# Side-chain swaps in a minibinder against a Macrococcus acetyltransferase

Target sequence: MRVRLREFNNIDDLKYGAKWYQNPRVLLGSEGKHIKCYDIETVKRMYKNLRVIGDVYIIEYFFDEVWIAVGDITLSQNILPIVIGDDRFVGQGIGKRALKLLIEIARFKQYEKLIVSKVFAYNINSQKLYESLGFIKKEQYTDTHGVLCFSYELIL

Starting binder sequence: ETAREEIEELIEVAAENPGEPAVEGDIYAMAELLKRAGYTREEVEAVMERARKYLPPGDVEKIERLLQ

Predicted complex (target, then binder):
Amino acid sequence: MRVRLREFNNIDDLKYGAKWYQNPRVLLGSEGKHIKCYDIETVKRMYKNLRVIGDVYIIEYFFDEVWIAVGDITLSQNILPIVIGDDRFVGQGIGKRALKLLIEIARFKQYEKLIVSKVFAYNINSQKLYESLGFIKKEQYTDTHGVLCFSYELIL
Amino acid sequence: ETAREEIEELIEVAAENPGEPAVEGDIYAMAELLKRAGYTREEVEAVMERARKYLPPGDVEKIERLLQ
Repeated sequence: MRVRLREFNNIDDLKYGAKWYQNPRVLLGSEGKHIKCYDIETVKRMYKNLRVIGDVYIIEYFFDEVWIAVGDITLSQNILPIVIGDDRFVGQGIGKRALKLLIEIARFKQYEKLIVSKVFAYNINSQKLYESLGFIKKEQYTDTHGVLCFSYELIL
Repeated sequence: ETAREEIEELIEVAAENPGEPAVEGDIYAMAELLKRAGYTREEVEAVMERARKYLPPGDVEKIERLLQ
């Protein structure tokens, strides 16, 4: 499986986020059951703000002789957002491979730990992903809509 | 510099969506921008009072914790 991370390009990559963040599956996993689809202005703001706090990467998957943008992942001090936005490639281990690559980038950049501040209890796939890579549940809490959430850490 | 302008934009977005939970990255970005903005303690408190009008208490508490 060939997966790579490349830096988000504000000019060229907005179009991918515009598609991905209209997908209810993506929003349910990242923002919750009550979040509506993002318009283009919300997607722009999201990426701008992620770049305030960290480094945003595009996840690319090599398929049919080309590199396809299939998601994004962000390295930051307090959160680690990851999205596989292309439904064709969900469930194939691309997210796990992308997270492995991000962990190596984090080690190179001398991060002391990685924190995932919020994983919904109903998002079993994300819990399995983080746990499979050695992340440990740290806190349990309830969000503003009454949904049970966990936080995770990985000591680097 | 532009940190203050970006904070105002985030407050305006919250005002357009009162009571709605913020996008998680926006919460962390707001805390970071407040640290960079060169505000006095009183100015930070004023911004947080404005945010409290629109953001859920949980989001406000998270920003406050990050500012400590």

The target was a GNAT-family acetyltransferase from Macrococcus, possibly a single domain of it. The site combined a helical stretch, bearing basic R45 and K48, polar N49 and nonpolar L50, V52 and I53, with loops carrying N78, I79, S117, K118, T144 and H145. The 68-residue binder met this surface mainly through helix 2, with further contacts from helix 1 and its loops.

All structures and effects on binding were computed rather than measured, and may be mistaken. Each round applied one or two swaps to the best design so far.

## Round 1: A29L/E32I

In binder helix 2, A29 rested against target N49 and V52, and E32 against V52. Swapping them for leucine and isoleucine was predicted to worsen binding. No reliable pose emerged; leucine may have needed more room than the alanine position offered.

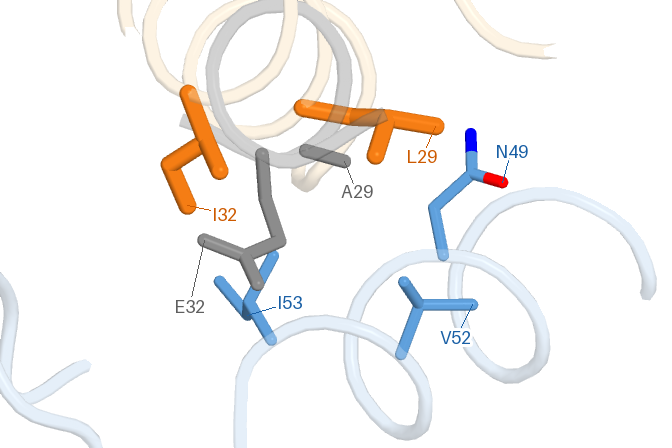
A29L/E32I near target N49, V52 and I53, with old side chains gray, new ones orange and target residues blue. Here and below, any dashes link polar atoms that lie close in one sampled model; some don't hold up in repeat predictions, and the text doesn't count them.

## Round 2: E9Y/A29K

Tyrosine replaced E9 in helix 1, the salt-bridge partner of target K48, while lysine replaced A29 beside target N49 and V52. The variant was inferior by the score. Its placement was uncertain, but a lost charge pair and crowding were both plausible causes.

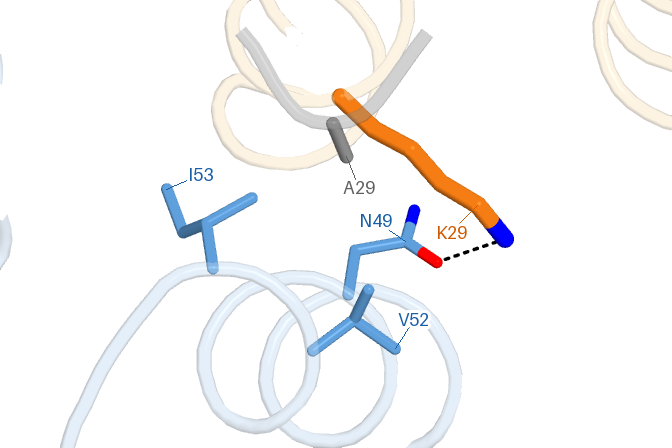
A29K beside target N49, V52 and I53.

## Round 3: Y28N/P56N

Asparagine replaced both Y28, which lay against target I53, N78 and I79 from helix 2, and the loop residue P56, which touched target T144. Predicted binding worsened. The model settled on no clear arrangement, though a short amide would probably cover less nonpolar surface than tyrosine's ring.

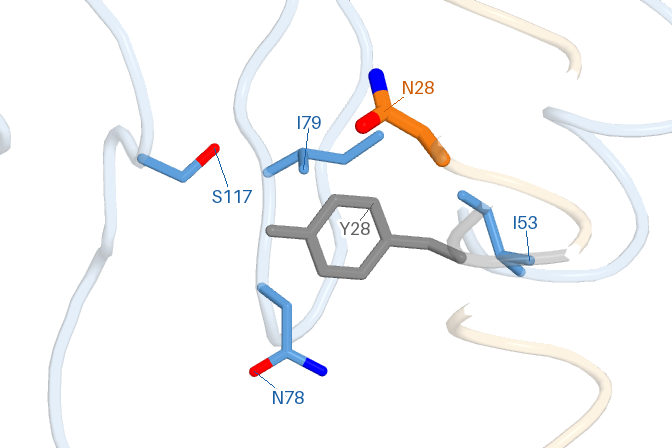
Y28N among target I53, N78, I79 and S117.

## Round 4: E9D/Y28H

These swaps shortened the acid paired with target K48 and put a smaller ring against target I53, N78 and I79. The score was essentially unchanged, and the starting design was retained. Preserving charge and aromatic character may have sufficed, but the pose was too uncertain to confirm this.

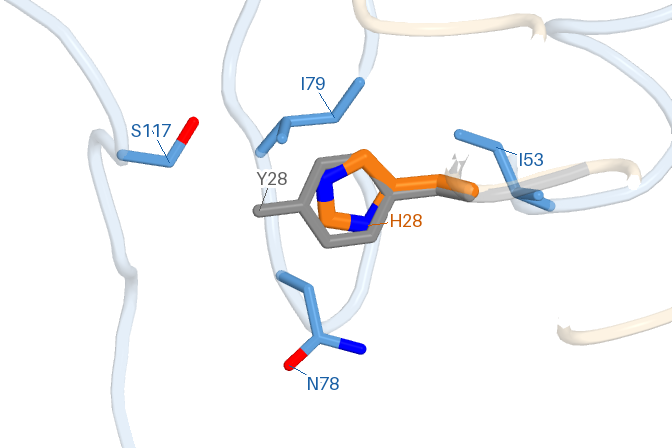
Y28H with target I53, N78, I79 and S117.

## Round 5: E24V/R36N

In helix 2, valine replaced E24, which touched target I79 and hydrogen-bonded to S117, and asparagine replaced R36, which bonded to the backbone of target V52. This pair was predicted to bind worse. No dependable pose resulted. Both bonds were probably at risk, since valine's side chain cannot form one and asparagine lacks arginine's reach.

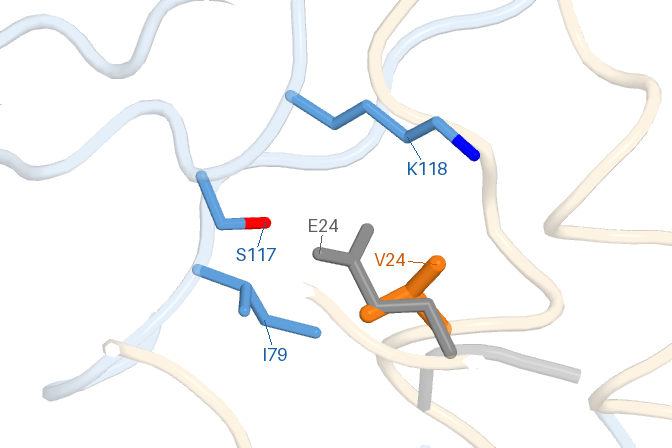
E24V near target I79, S117 and K118.

## Round 6: G25V

G25 in helix 2 only grazed target N49, L50, I53 and I79. With valine there, the design was far superior by the score, and the swap was carried forward. V25 nestled against target N49 and L50, suggesting that it filled a hollow that glycine had left empty. Replacing flexible glycine may also have steadied the helix.

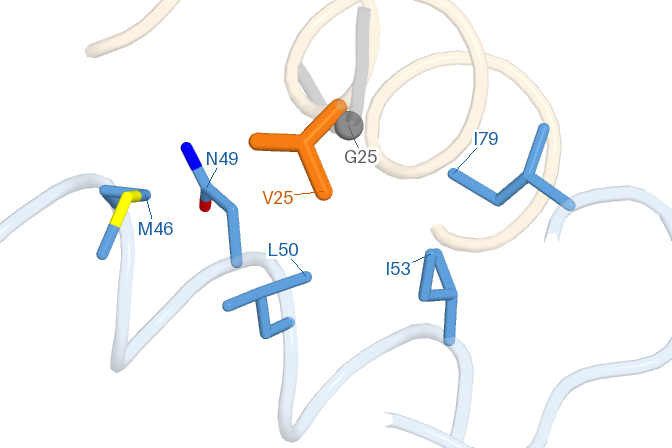
G25V facing target M46, N49, L50, I53 and I79.

## Round 7: E6M/P56L

Methionine replaced E6, which brushed target V52 from helix 1, and leucine replaced P56, by now without a steady target contact. Predicted binding improved, and both swaps were kept.

M6 lay across target K48 and V52, while L56 only skimmed target T144. Elsewhere, binder E1 gained a salt bridge to target K48, and binder V23 and D26 settled against target Y38 and R45, respectively. Methionine plausibly suited valine and the hydrocarbon stem of lysine, although neither swap was tested alone.

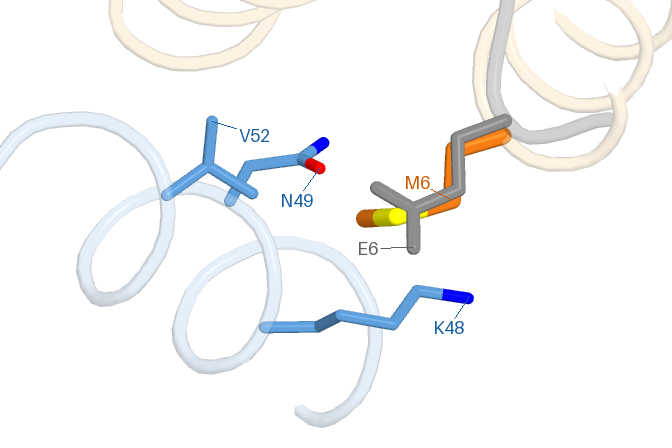
E6M alongside target K48, N49 and V52.

## Round 8: L10V/Y28R

L10 in helix 1, lightly touching target R45 and N49, became valine. Y28, which covered target I53, N78 and I79 and now hydrogen-bonded to S117, became arginine. The result was far inferior by the score and could not be placed reliably. A flexible, charged chain may have been a poor substitute for the ring.

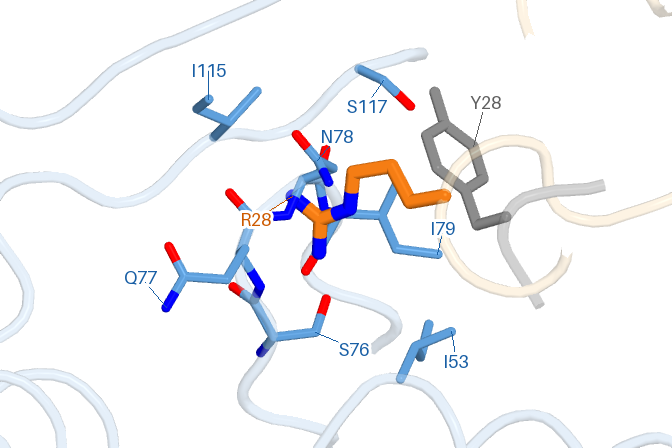
Y28R laid onto the earlier design's pose, near target I53, N78, I79 and S117.

## Round 9: E9L/L66F

Leucine replaced E9, which leaned on target R45 and paired with K48, and phenylalanine replaced L66 in helix 4, at the edge of target N78. Binding was predicted to be much worse. No trustworthy pose was available; losing an acid beside two basic residues was a likely cost, but the bulkier F66 could also have contributed.

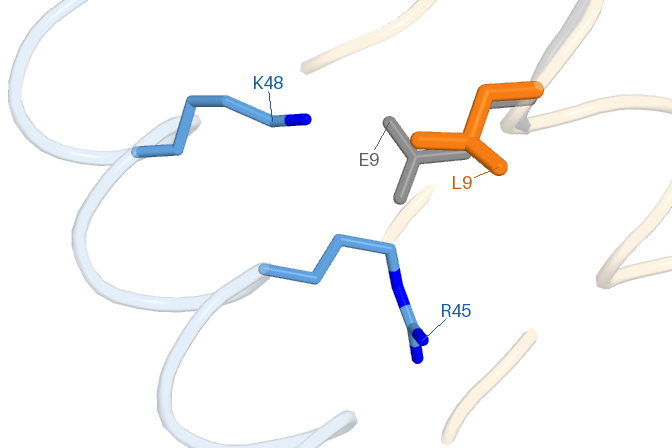
E9L laid onto the earlier design's pose, beside target R45 and K48.

## Round 10: V25I/Y28R

Isoleucine replaced V25, then touching target M46, N49 and L50, and arginine again replaced the tyrosine at target I53, N78, I79 and S117. By the score, this variant was far inferior.

The binder shifted, bringing I25 against target L50 and P81. R28 kept the bond to target S117 but pressed against the likewise positive K118. Binder P21 lost target H145, and binder D26 lost its packing and salt bridge with target R45. Extra bulk, charge repulsion or both may have been responsible.

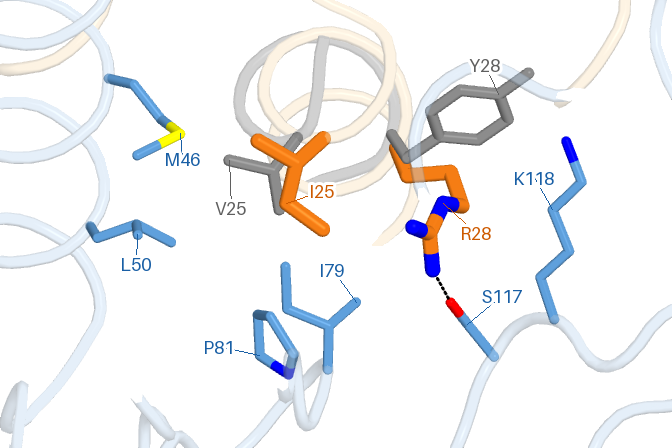
V25I/Y28R near target L50, P81, S117 and K118, with the old binder laid onto the new pose.

## Round 11: L10A/V25I

The same isoleucine swap, facing target M46, N49 and L50, accompanied the trimming of L10, on the fringe of target R45 and N49. Predicted binding was again much worse, with no well-defined pose. Position 25 may have had little spare room, or L10 may have supported the binder's own fold.

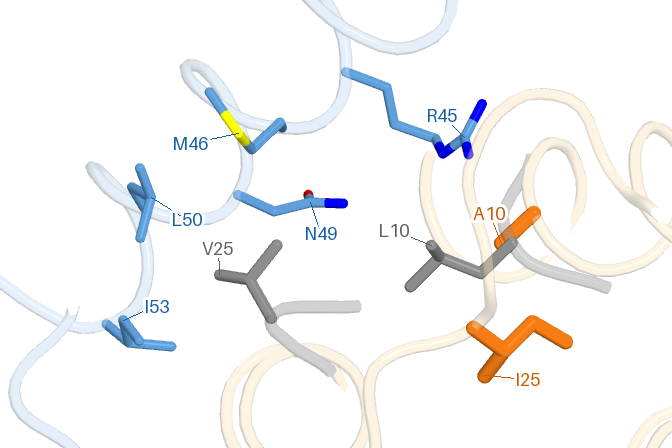
L10A/V25I laid onto the earlier design's pose, near target R45, M46, N49 and L50.

## Round 12: M6D/V13D

Aspartate replaced two helix 1 residues: M6, against target K48 and V52, and V13, against target R45. The design proved far inferior by the score.

D6 and D13 formed salt bridges with target K48 and R45, respectively, and binder E24 gained contact with target I79. However, position 6 no longer covered target V52, and binder E1, V23 and V25 lost their respective contacts with target K48, Y38 and M46. The new charge pairs apparently did not repay these losses, perhaps because stripping water from charges is costly.

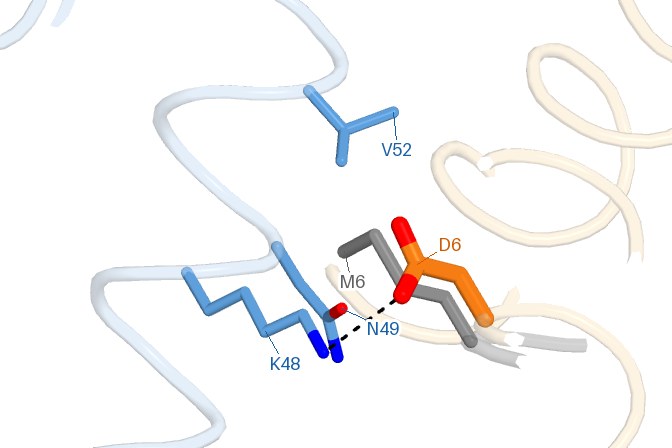
M6D next to target K48, N49 and V52.

## Round 13: E20I/V23P

In the loop before helix 2, isoleucine replaced E20, salt-bridged to target K36, and proline replaced V23, which rested on target Y38. This variant was predicted to bind better and became the best design so far.

The contacts did not explain the gain. I20 had no steady partner, and P23 merely grazed target E31. Binder E1 added packing against target K48, but binder V25 and D26 lost packing against target M46 and R45, and binder Y28 lost its bond to target S117. Proline may have stiffened the loop in a useful shape.

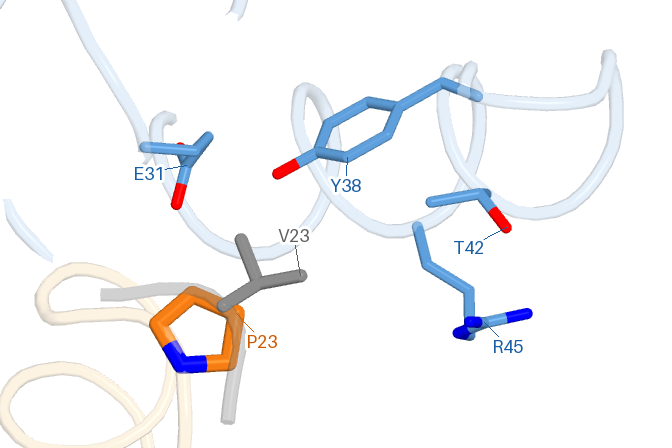
V23P near target E31, Y38, T42 and R45.

## Round 14: P23N/D26A

P23, in slight contact with target E31, became asparagine, and D26 in helix 2, hydrogen-bonded to target N49, became alanine. The pair was inferior by the score. N23 only brushed target E31 and Y38, A26 scarcely reached target N49, and binder Y28 lost target I53. Either the missing hydrogen bond or a looser loop could have mattered.

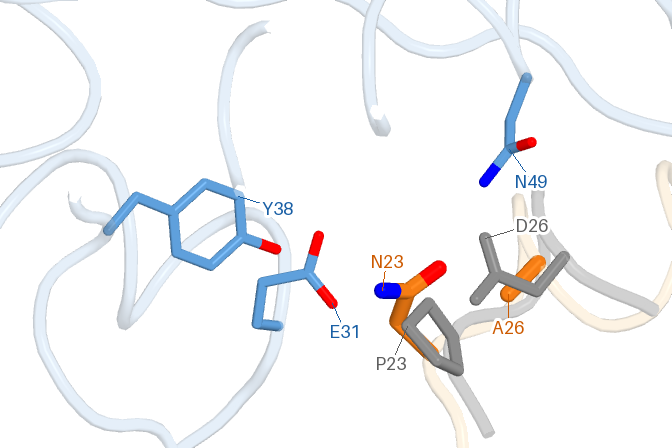
P23N/D26A with target E31, Y38 and N49.

## Round 15: A29W

Tryptophan alone replaced the alanine tucked against target N49 and V52. Predicted binding became far worse, and the pose was unresolved. This isolated swap supported the inference that helix 2 approached the target too closely here to admit a large side chain.

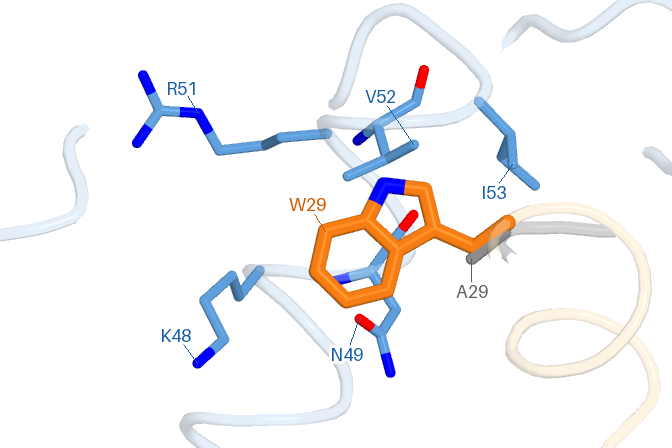
A29W laid onto the earlier design's pose, among target K48, N49, R51, V52 and I53.

## Round 16: V13G/A29V

Glycine replaced V13, removing the side chain on target R45, while valine enlarged A29 beside target N49 and V52. The variant was far inferior by the score and lacked a reliable pose. Even valine may have crowded position 29, though glycine could also have cost packing and loosened helix 1.

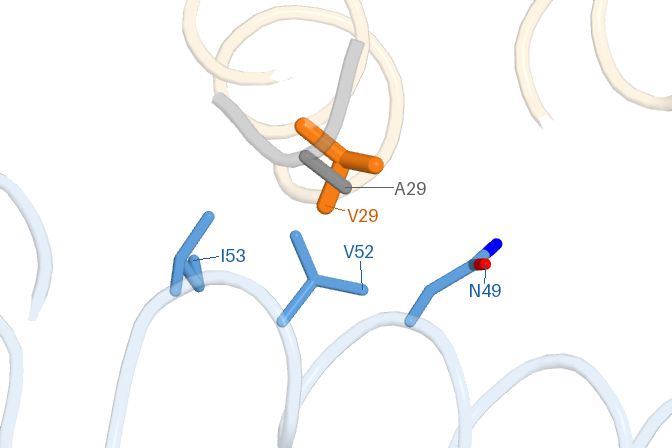
A29V against target N49, V52 and I53.

## Round 17: D26N

D26, the hydrogen-bond partner of target N49, was swapped for its neutral amide counterpart. Predicted binding stayed about level, and aspartate was retained. N26 preserved the bond, suggesting, together with round 14, that hydrogen bonding mattered more than charge here.

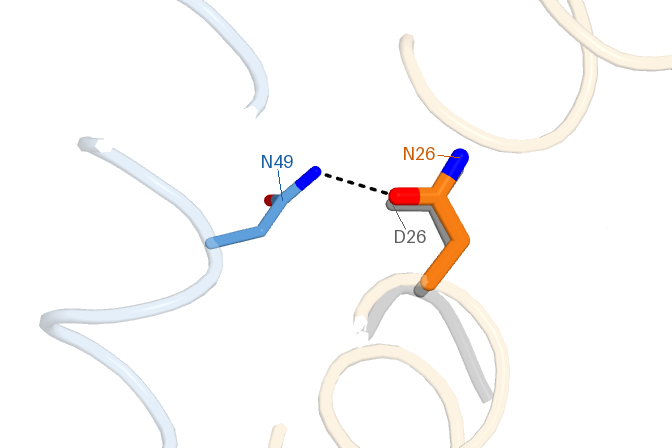
D26N beside target N49.

## Round 18: Y28R/R36E

Arginine replaced Y28 on target I53, N78 and I79, and glutamate replaced R36, bonded to the backbone of target V52. The design was predicted to bind much worse. R28 retained only target I79, and E36 made no lasting contact. Reduced coverage probably contributed, as did the inability of a carboxylate to donate a hydrogen bond.

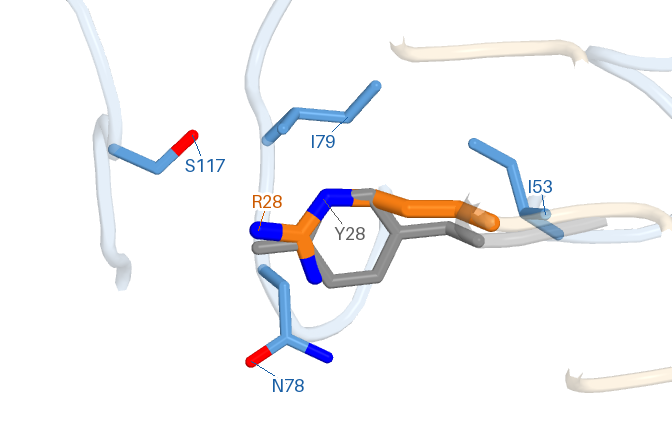
Y28R among target I53, N78, I79 and S117.

## Round 19: V13W

V13, resting against target R45, became tryptophan. This single swap left the design far inferior by the score. W13 still touched target R45, but binder E9 lost its packing there and binder Y28 lost target I53. The large ring may have nudged the binder out of its close fit.

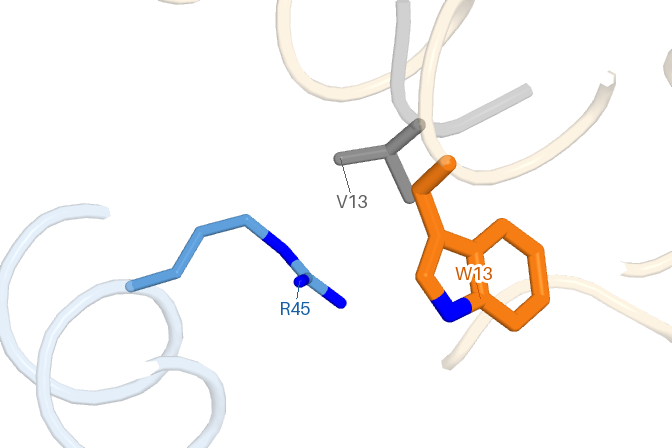
V13W against target R45.

## E6M/E20I/V23P/G25V/P56L together

The best design overall came from round 13 and also carried the swaps from rounds 6 and 7. It was predicted to bind far better than the start, with a confidently modelled interface.

Final binder sequence: ETAREMIEELIEVAAENPGIPAPEVDIYAMAELLKRAGYTREEVEAVMERARKYLLPGDVEKIERLLQ

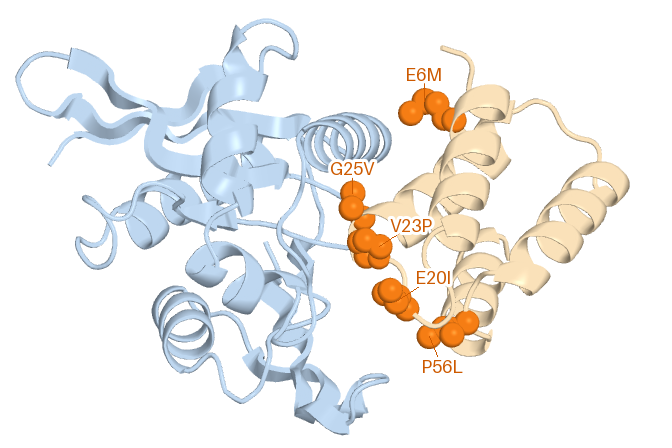
The final complex, with the target pale blue, the binder pale orange and side chains that differ from the start as orange spheres.

## What this target wants from a binder

The predictions favored a closely fitted helix 2. The clearest evidence supported valine at binder position 25, against target N49 and L50, and small alanine at 29, against target N49 and V52. Position 28 appeared to prefer an aromatic ring over target I53, N78 and I79, and position 26 a hydrogen-bond partner for target N49, either aspartate or asparagine. Binder E24 and R36 supplied hydrogen bonds to target S117 and the V52 backbone, while binder E32 and L33 also enclosed that valine.

On helix 1, the favored pattern was methionine at 6 over target K48 and V52, an acid at 9 beside target K48, and compact valine at 13 against target R45. In the binder's loops, E1 paired with target K48, and P21 and L56 met target H145 and T144. I20 and P23 were favored as a pair despite little direct contact.

The predictions argued most directly against glycine at binder position 25 and tryptophan at 13 or 29. With less certainty, because the swaps came in pairs, they also disfavored other enlargements at 29, isoleucine at 25, arginine or asparagine at 28, shortening L10, removing the polar interactions at 9, 24, 26 or 36, and trading the nonpolar contacts at 6 and 13 for salt bridges.